# Reshaping a minibinder against a Hungatella YokE-like PH domain

The target is a YokE-like PH domain-containing protein from Hungatella, possibly a single domain of it.

Target sequence: MDEDLMFETGTKILEDRLKEADFDNIFVLFEQVCNSDDILTFTLKGYSESFQFVFDEYSYAIVFENGSCRTVKGTISLPDVTFRIHKAVALDIINGRVYSAVAHMNGDVDYIGYKDGAIRFISILENVLDEITDLARRYGA

Starting minibinder: NREEMVERIVRKLSKLLRLYIAIYRKRAEEAGENDEESRKRFIREVITAVPVLGALLIKKANQ

Predicted complex (target, then binder):
């Protein structure tokens, strides 16, 4: 796990200065946390589901296969769930300015696919962001 | 502050258990498990997962 990147990125989240240039790092850290955190590896054991994210002009995917997580810069074929979100809204959610459920009710997040899958992803994301920000909370000024 | 730490752990455990339950249900559906057998296995799985998740959370809090 890249602890320096995690601390830097977690600090940006807590200080409300995460930007779209940080999306590559968010997806790298997401993959690392899901594959190496003892709590998440226990919880995600045997889990398979795939998620496509469309942020205006860029796309990322997150693929769970039998408990393993990989992220892709770009598109994947036949994702289980596709989220369409303006990049500014995605930053608001990650920075904690708005809850994802509220953004969805306001029409700022759209998804295609299984509703339960979208809910599972939101829950995974919440736990991953807790981990990404953990070092900055404990050792940051 | 010991009380605040316990409250934080309990909140985290609740969130993790909800996720665990959601993941388990998806896996059970994919395995084609019926409602009654699935319900019995679900209860056992949740009971078993609570002390494991709790121990992992306590371990992390002590780092």

All structures and outcomes here are computed predictions, untested by experiment.

The binder lays two helices on the target. The first runs from target Asp130, past Thr43 and Arg120, to the loop bearing Tyr47. The second covers target Ile39 and Phe42 with aliphatic side chains and pairs its lysines with nearby carboxylates. Each round makes substitutions in the baseline, the best design so far.

## Round 1: L16G + I23Q + E29N

Binder Leu16 rests on target Ile39, and Ile23 on target Leu44 and Tyr47, while Glu29 has no lasting partner. Predicted binding is much weaker. Gly16 only grazes the target, and Gln23 sets a polar amide against the same nonpolar neighbours. Lost hydrophobic burial and glycine's poor helix propensity are plausible causes.

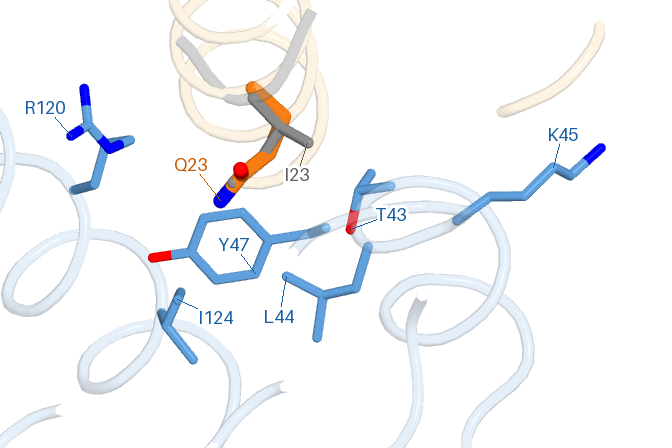
I23Q near target Leu44 and Tyr47, with the old side chain gray, the new one orange and target residues blue. Dashes in these pictures mark polar contacts in a single prediction; some don't hold up in repeat predictions, and the text doesn't count them.

## Round 2: L16H + L19F + L57K

Binder Leu16 and Leu57 touch target Ile39; Leu19 lies against target Thr43, Ser123 and Ile124. The result is a large predicted loss. His16 nevertheless hydrogen-bonds to target Thr43 and Asn127, Phe19 extends to target Leu40, and Lys57 stays on Ile39. Desolvating polar groups and accommodating a ring may cost more than the added contacts return.

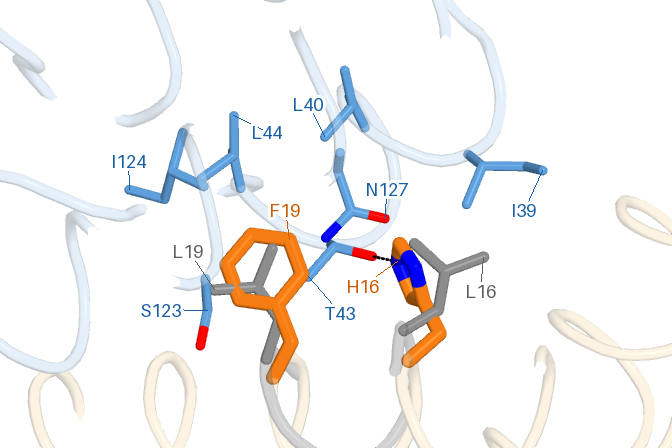
L19F and L16H among target Ile39, Leu40, Thr43 and Asn127.

## Round 3: K12R + E29R + F42I

Binder Lys12 brushes target Asp130, while Glu29 and the binder's own Phe42 make no persistent contact. The variant is superior by the score and becomes the baseline. Arg12 forms salt bridges with target Glu131 and Asp134, Arg29 just reaches target Asp116, and Ile42 remains unengaged. Better charge complementarity is a likely contributor, though no substitution is isolated.

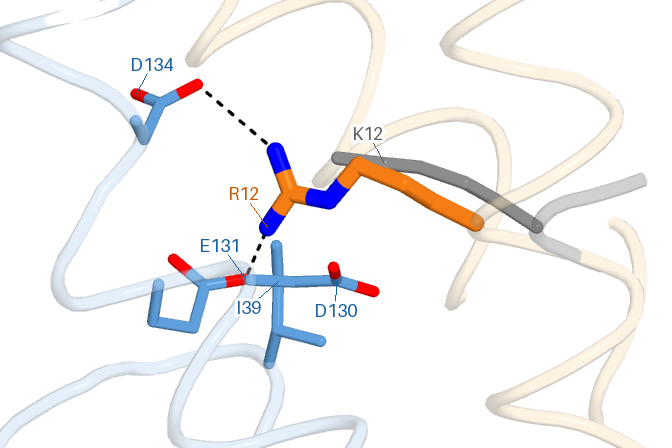
K12R beside target Asp130, Glu131 and Asp134.

## Round 4: R12K + A31S + L56I

Binder Arg12 bridges target Glu131 and Asp134, Leu56 touches target Asp38 and Ile39, and Ala31 is outside the interface. Predicted affinity is lower. Lys12 pairs with target Asp130 and Glu131, Ile56 keeps leucine's neighbours, and Ser31 adds none. Arginine's broader charged group may suit this acidic patch better, or the other substitutions may weaken the helices.

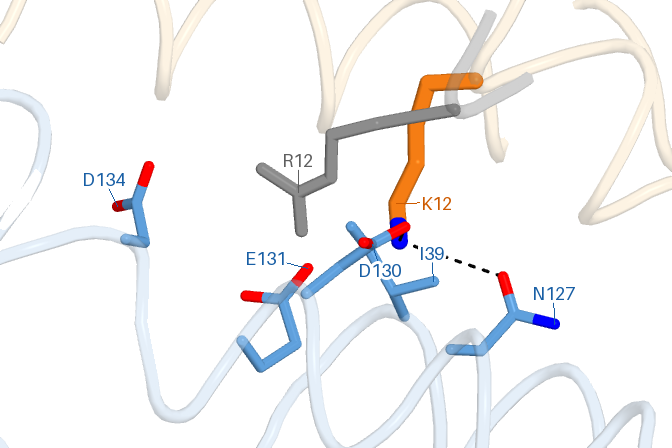
R12K facing target Asn127, Asp130, Glu131 and Asp134.

## Round 5: K15T + K26Q

Binder Lys15 pairs with target Asp130. Lys26 lies along target Tyr47, Glu49 and Arg120 and hydrogen-bonds to the Ser48 backbone. This design is expected to be a weaker binder. Thr15 gives up the salt bridge, and Gln26 keeps the backbone bond but leaves Glu49, suggesting that positive charge is useful near these carboxylates.

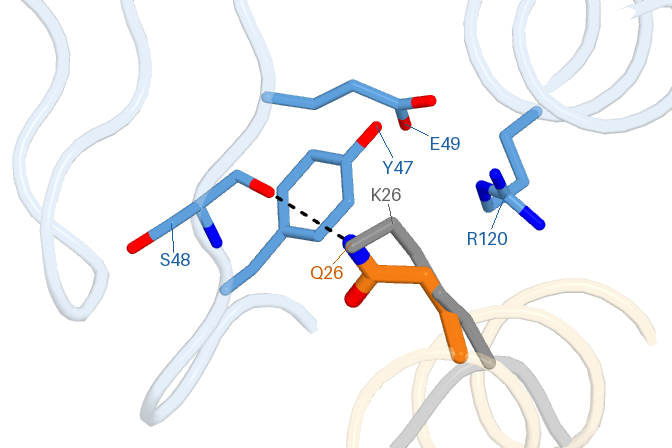
K26Q with target Tyr47, Ser48, Glu49 and Arg120.

## Round 6: K26R + V52M + A61Q

Binder Lys26 meets the target's Tyr47 loop, Val52 sits on target Phe42, and Ala61 skims target Arg138. The combination is inferior by the score. Arg26 gains salt bridges to target Glu49 and Asp80 but approaches the like-charged Arg120. Met52 retains its partner and Gln61 has none. Repulsion may contribute, but the contacts give no clear explanation.

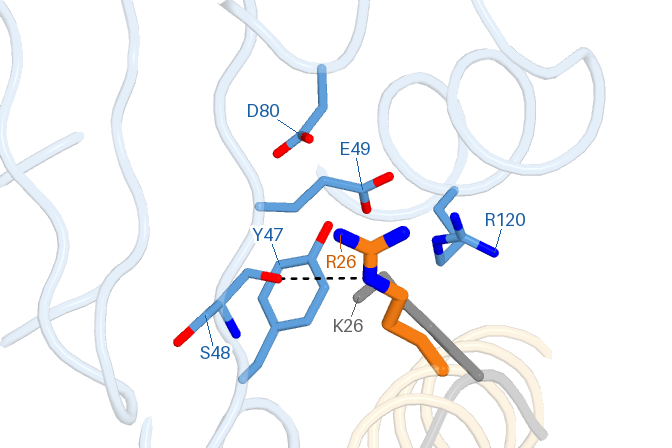
K26R amid target Glu49, Asp80 and Arg120.

## Round 7: R27N + K60R

Binder Arg27 hydrogen-bonds to the backbone of target Lys45, and Lys60 bridges target Asp37 and Glu131. Predicted affinity is essentially unchanged, so the baseline stays. Asn27 preserves the backbone bond, while Arg60 keeps both bridges and adds target Asp38, but no longer rests on target Ile39. These changes may roughly cancel.

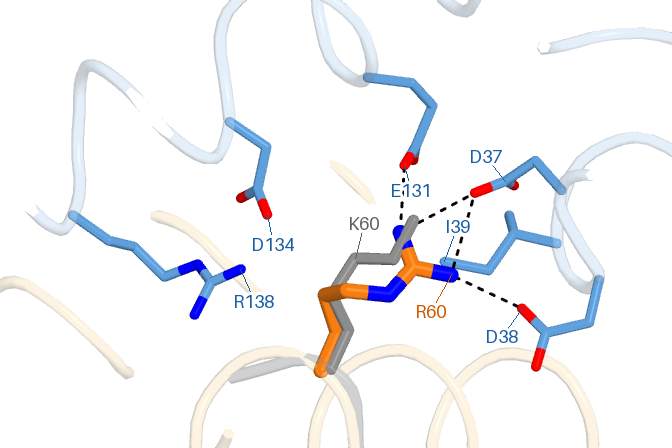
K60R near target Asp37, Asp38 and Glu131.

## Round 8: R8P + L16M + L53M

Binder Arg8 grazes target Arg137 and Arg138, Leu16 contacts target Ile39 and Asn127, and Leu53 covers target Phe42. A predicted loss follows. Both methionines keep these partners, and Met16 adds target Leu40 and Thr43. Pro8, which makes no steady contact, may distort the first helix because it lacks a backbone hydrogen-bond donor.

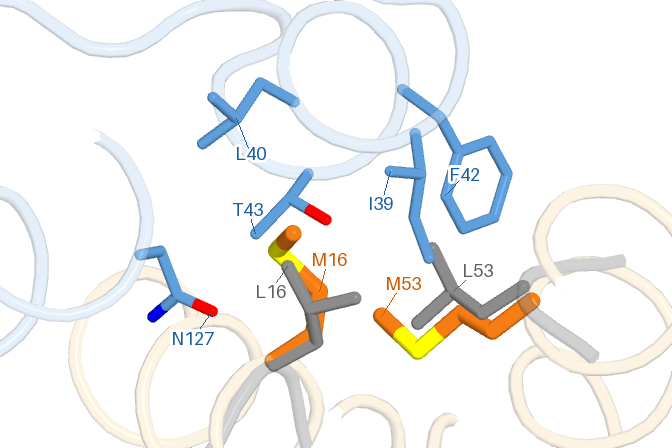
L16M and L53M against target Ile39, Phe42 and Asn127.

## Round 9: R12Y + L53Y + L56V

Binder Arg12 engages the target's acidic patch, Leu53 meets target Phe42, and Leu56 meets target Asp38 and Ile39. Predicted affinity is far lower. Tyr12 turns to Ile39, Tyr53 hydrogen-bonds to target Thr43, and Val56 leaves Asp38. The loss of arginine's salt bridges probably matters, and two new rings may crowd Ile39.

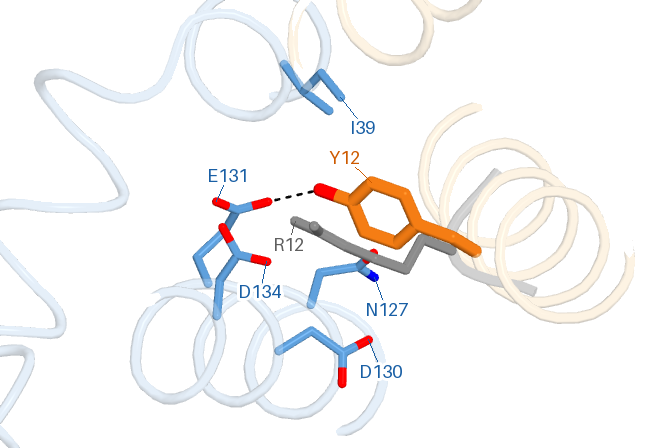
R12Y with target Ile39, Glu131 and Asp134.

## Round 10: Y20I + A22S

Binder Tyr20 leans on target Phe42 and Thr43, and Ala22 on target Arg120. Predicted binding is stronger, and both substitutions enter the baseline. Ile20 contacts Thr43, while Ser22 adds a hydrogen bond to Arg120. That bond, a more compact fit at position 20, or both could account for the gain.

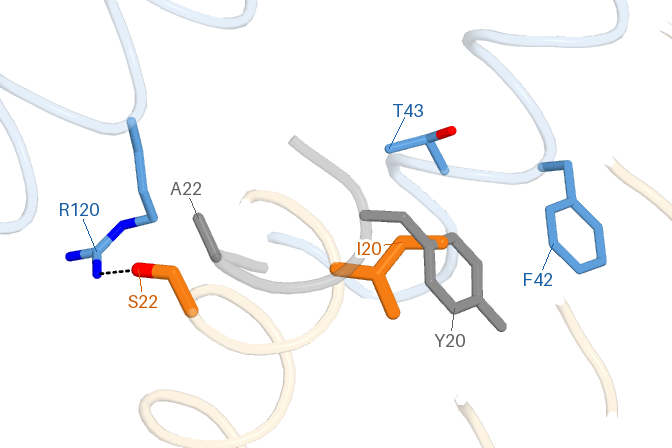
Y20I and A22S beside target Phe42, Thr43 and Arg120.

## Round 11: I20L + S22Q + A49T

Binder Ile20 touches target Thr43, Ser22 bonds to target Arg120, and Ala49 abuts target Phe42. The variant is far inferior by the score. Leu20 hardly reaches Thr43, Gln22 loses the hydrogen bond, and Thr49 stays against Phe42. Side-chain shape appears to matter even when chemical character is conserved.

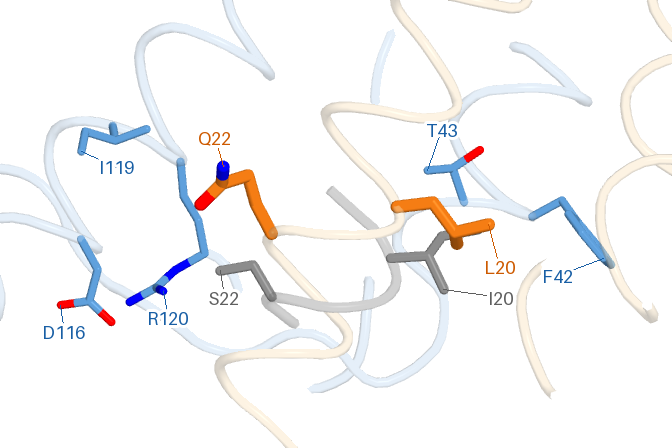
S22Q and I20L near target Thr43 and Arg120.

## Round 12: K26N + V52F + L56K

Binder Lys26 bonds to the target's Ser48 backbone, Val52 touches target Phe42, and Leu56 touches target Asp38 and Ile39. Predicted binding is weaker. The shorter Asn26 retains only target Arg120, Phe52 stays on Phe42, and Lys56 gains a salt bridge to Asp38. Releasing the loop may outweigh that new ion pair.

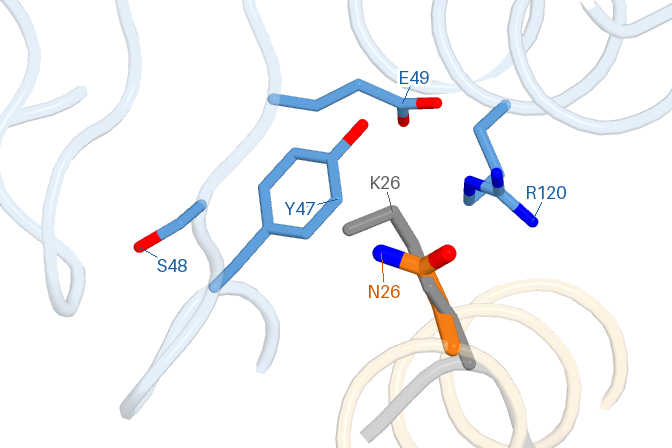
K26N alongside target Ser48, Glu49 and Arg120.

## Round 13: S22R + L56N + Q63F

Binder Ser22 bonds to target Arg120, Leu56 lies on target Asp38 and Ile39, and Gln63 makes a backbone hydrogen bond to target Arg138. The outcome is a predicted loss. Arg22 contacts target Ile119 and Arg120, Asn56 keeps only Ile39, and Phe63 rests on target Arg138 and Tyr139. The added packing apparently does not replace the lost hydrogen bonds and leucine surface.

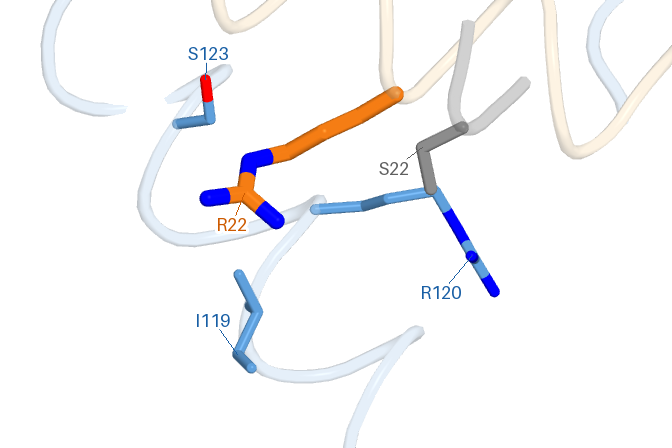
S22R next to target Ile119 and Arg120.

## Round 14: K15H + I23L + L56W

Binder Lys15 now only brushes target Ser123 and Glu126. Ile23 meets target Leu44 and Tyr47, and Leu56 meets target Asp38 and Ile39. This design is expected to be a much weaker binder. His15 and Leu23 touch more of the target, but Trp56 leaves Asp38 and binder Leu53 comes off target Phe42. The altered shapes may disturb how the helices sit.

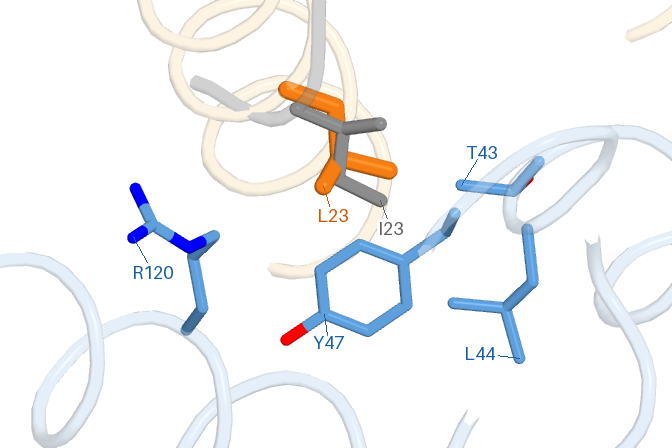
I23L among target Thr43, Leu44, Tyr47 and Arg120.

## Round 15: R12A + L19M + I20V

Binder Arg12 bonds to target Asn127 and Glu131, Leu19 nestles among target Thr43, Arg120, Ser123 and Ile124, and Ile20 adjoins Thr43. The predicted loss is large. The variant cannot be placed reliably on the target, so its contacts are unknown. Removing a salt bridge while altering the central packing may be too much at once.

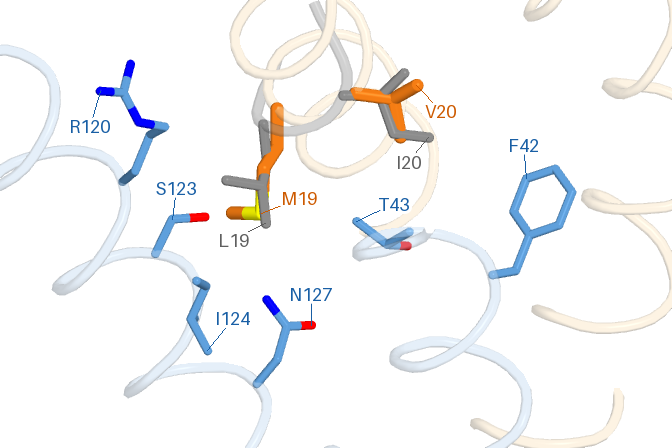
L19M and I20V, laid onto the baseline's pose, near target Thr43, Ser123 and Ile124.

## Round 16: R11Y + I23V + E30D

Binder Ile23 contacts target Leu44 and Tyr47, while Arg11 and Glu30 lack steady partners. The result is a predicted gain, and all three substitutions are kept. Val23 touches only Tyr47, Asp30 grazes target Ser48, and Tyr11 stays free. Binder Lys15 regains target Asp130, and Leu16 and Leu19 meet target Asn127. The smaller valine may let the helix settle, although its effect is not isolated.

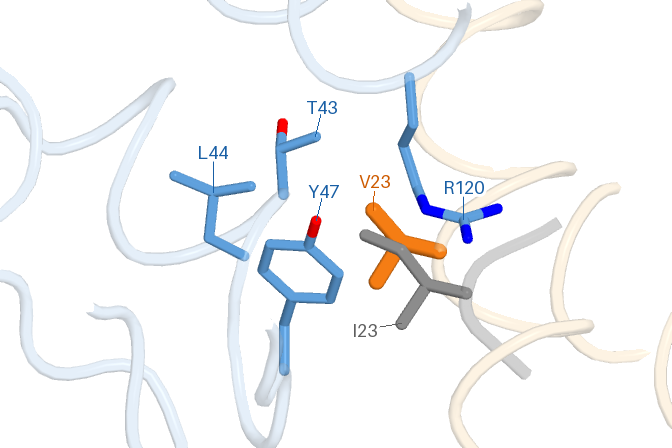
I23V beside target Leu44 and Tyr47.

## What the target wants from a binder

The best design carries R11Y + K12R + Y20I + A22S + I23V + E29R + E30D + F42I, and its predicted binding is much stronger than the start's, with a confidently modelled interface.

Final sequence: NREEMVERIVYRLSKLLRLIISVYRKRARDAGENDEESRKRIIREVITAVPVLGALLIKKANQ

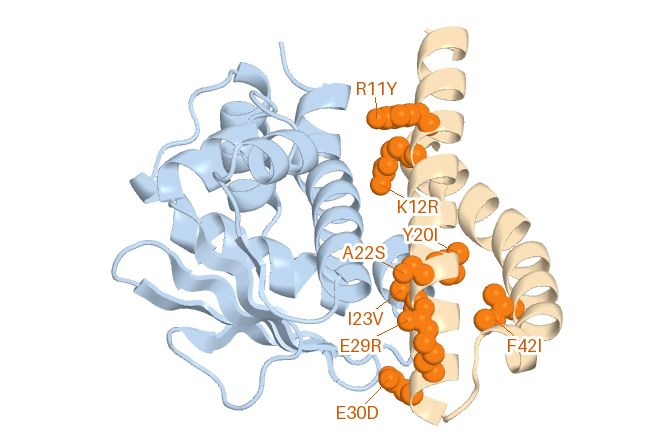
The final complex, with the target pale blue, the binder pale orange and side chains that differ from the start as orange spheres.

Because substitutions come in groups, preferences at single positions are inferences. The predictions favor an aliphatic centre: binder Leu16, Leu19 and Ile20 over target Ile39, Thr43 and Ile124, with binder Ala49, Val52, Leu53, Leu56 and Leu57 covering target Phe42 and Ile39. They also favor a small hydrogen-bonding serine at binder position 22, facing target Arg120, and a β-branched residue, preferably valine, at 23 against target Tyr47.

Around this centre, they favor positive charge. Binder Arg12, Lys15, Lys59 and Lys60 meet the carboxylates of target Asp130, Glu131, Asp38 and Asp37, and binder Arg29 pairs with target Asp116. Binder Lys26 and Arg27 hold the backbone of the target loop, with asparagine at 27 tolerated alongside arginine at 60.

The predictions disfavor designs that put glycine or proline in the first helix, replace the central leucines with polar or bulky residues, lengthen Ser22, or exchange Arg12 or Lys26. An extra contact or salt bridge alone is no assurance of stronger predicted binding.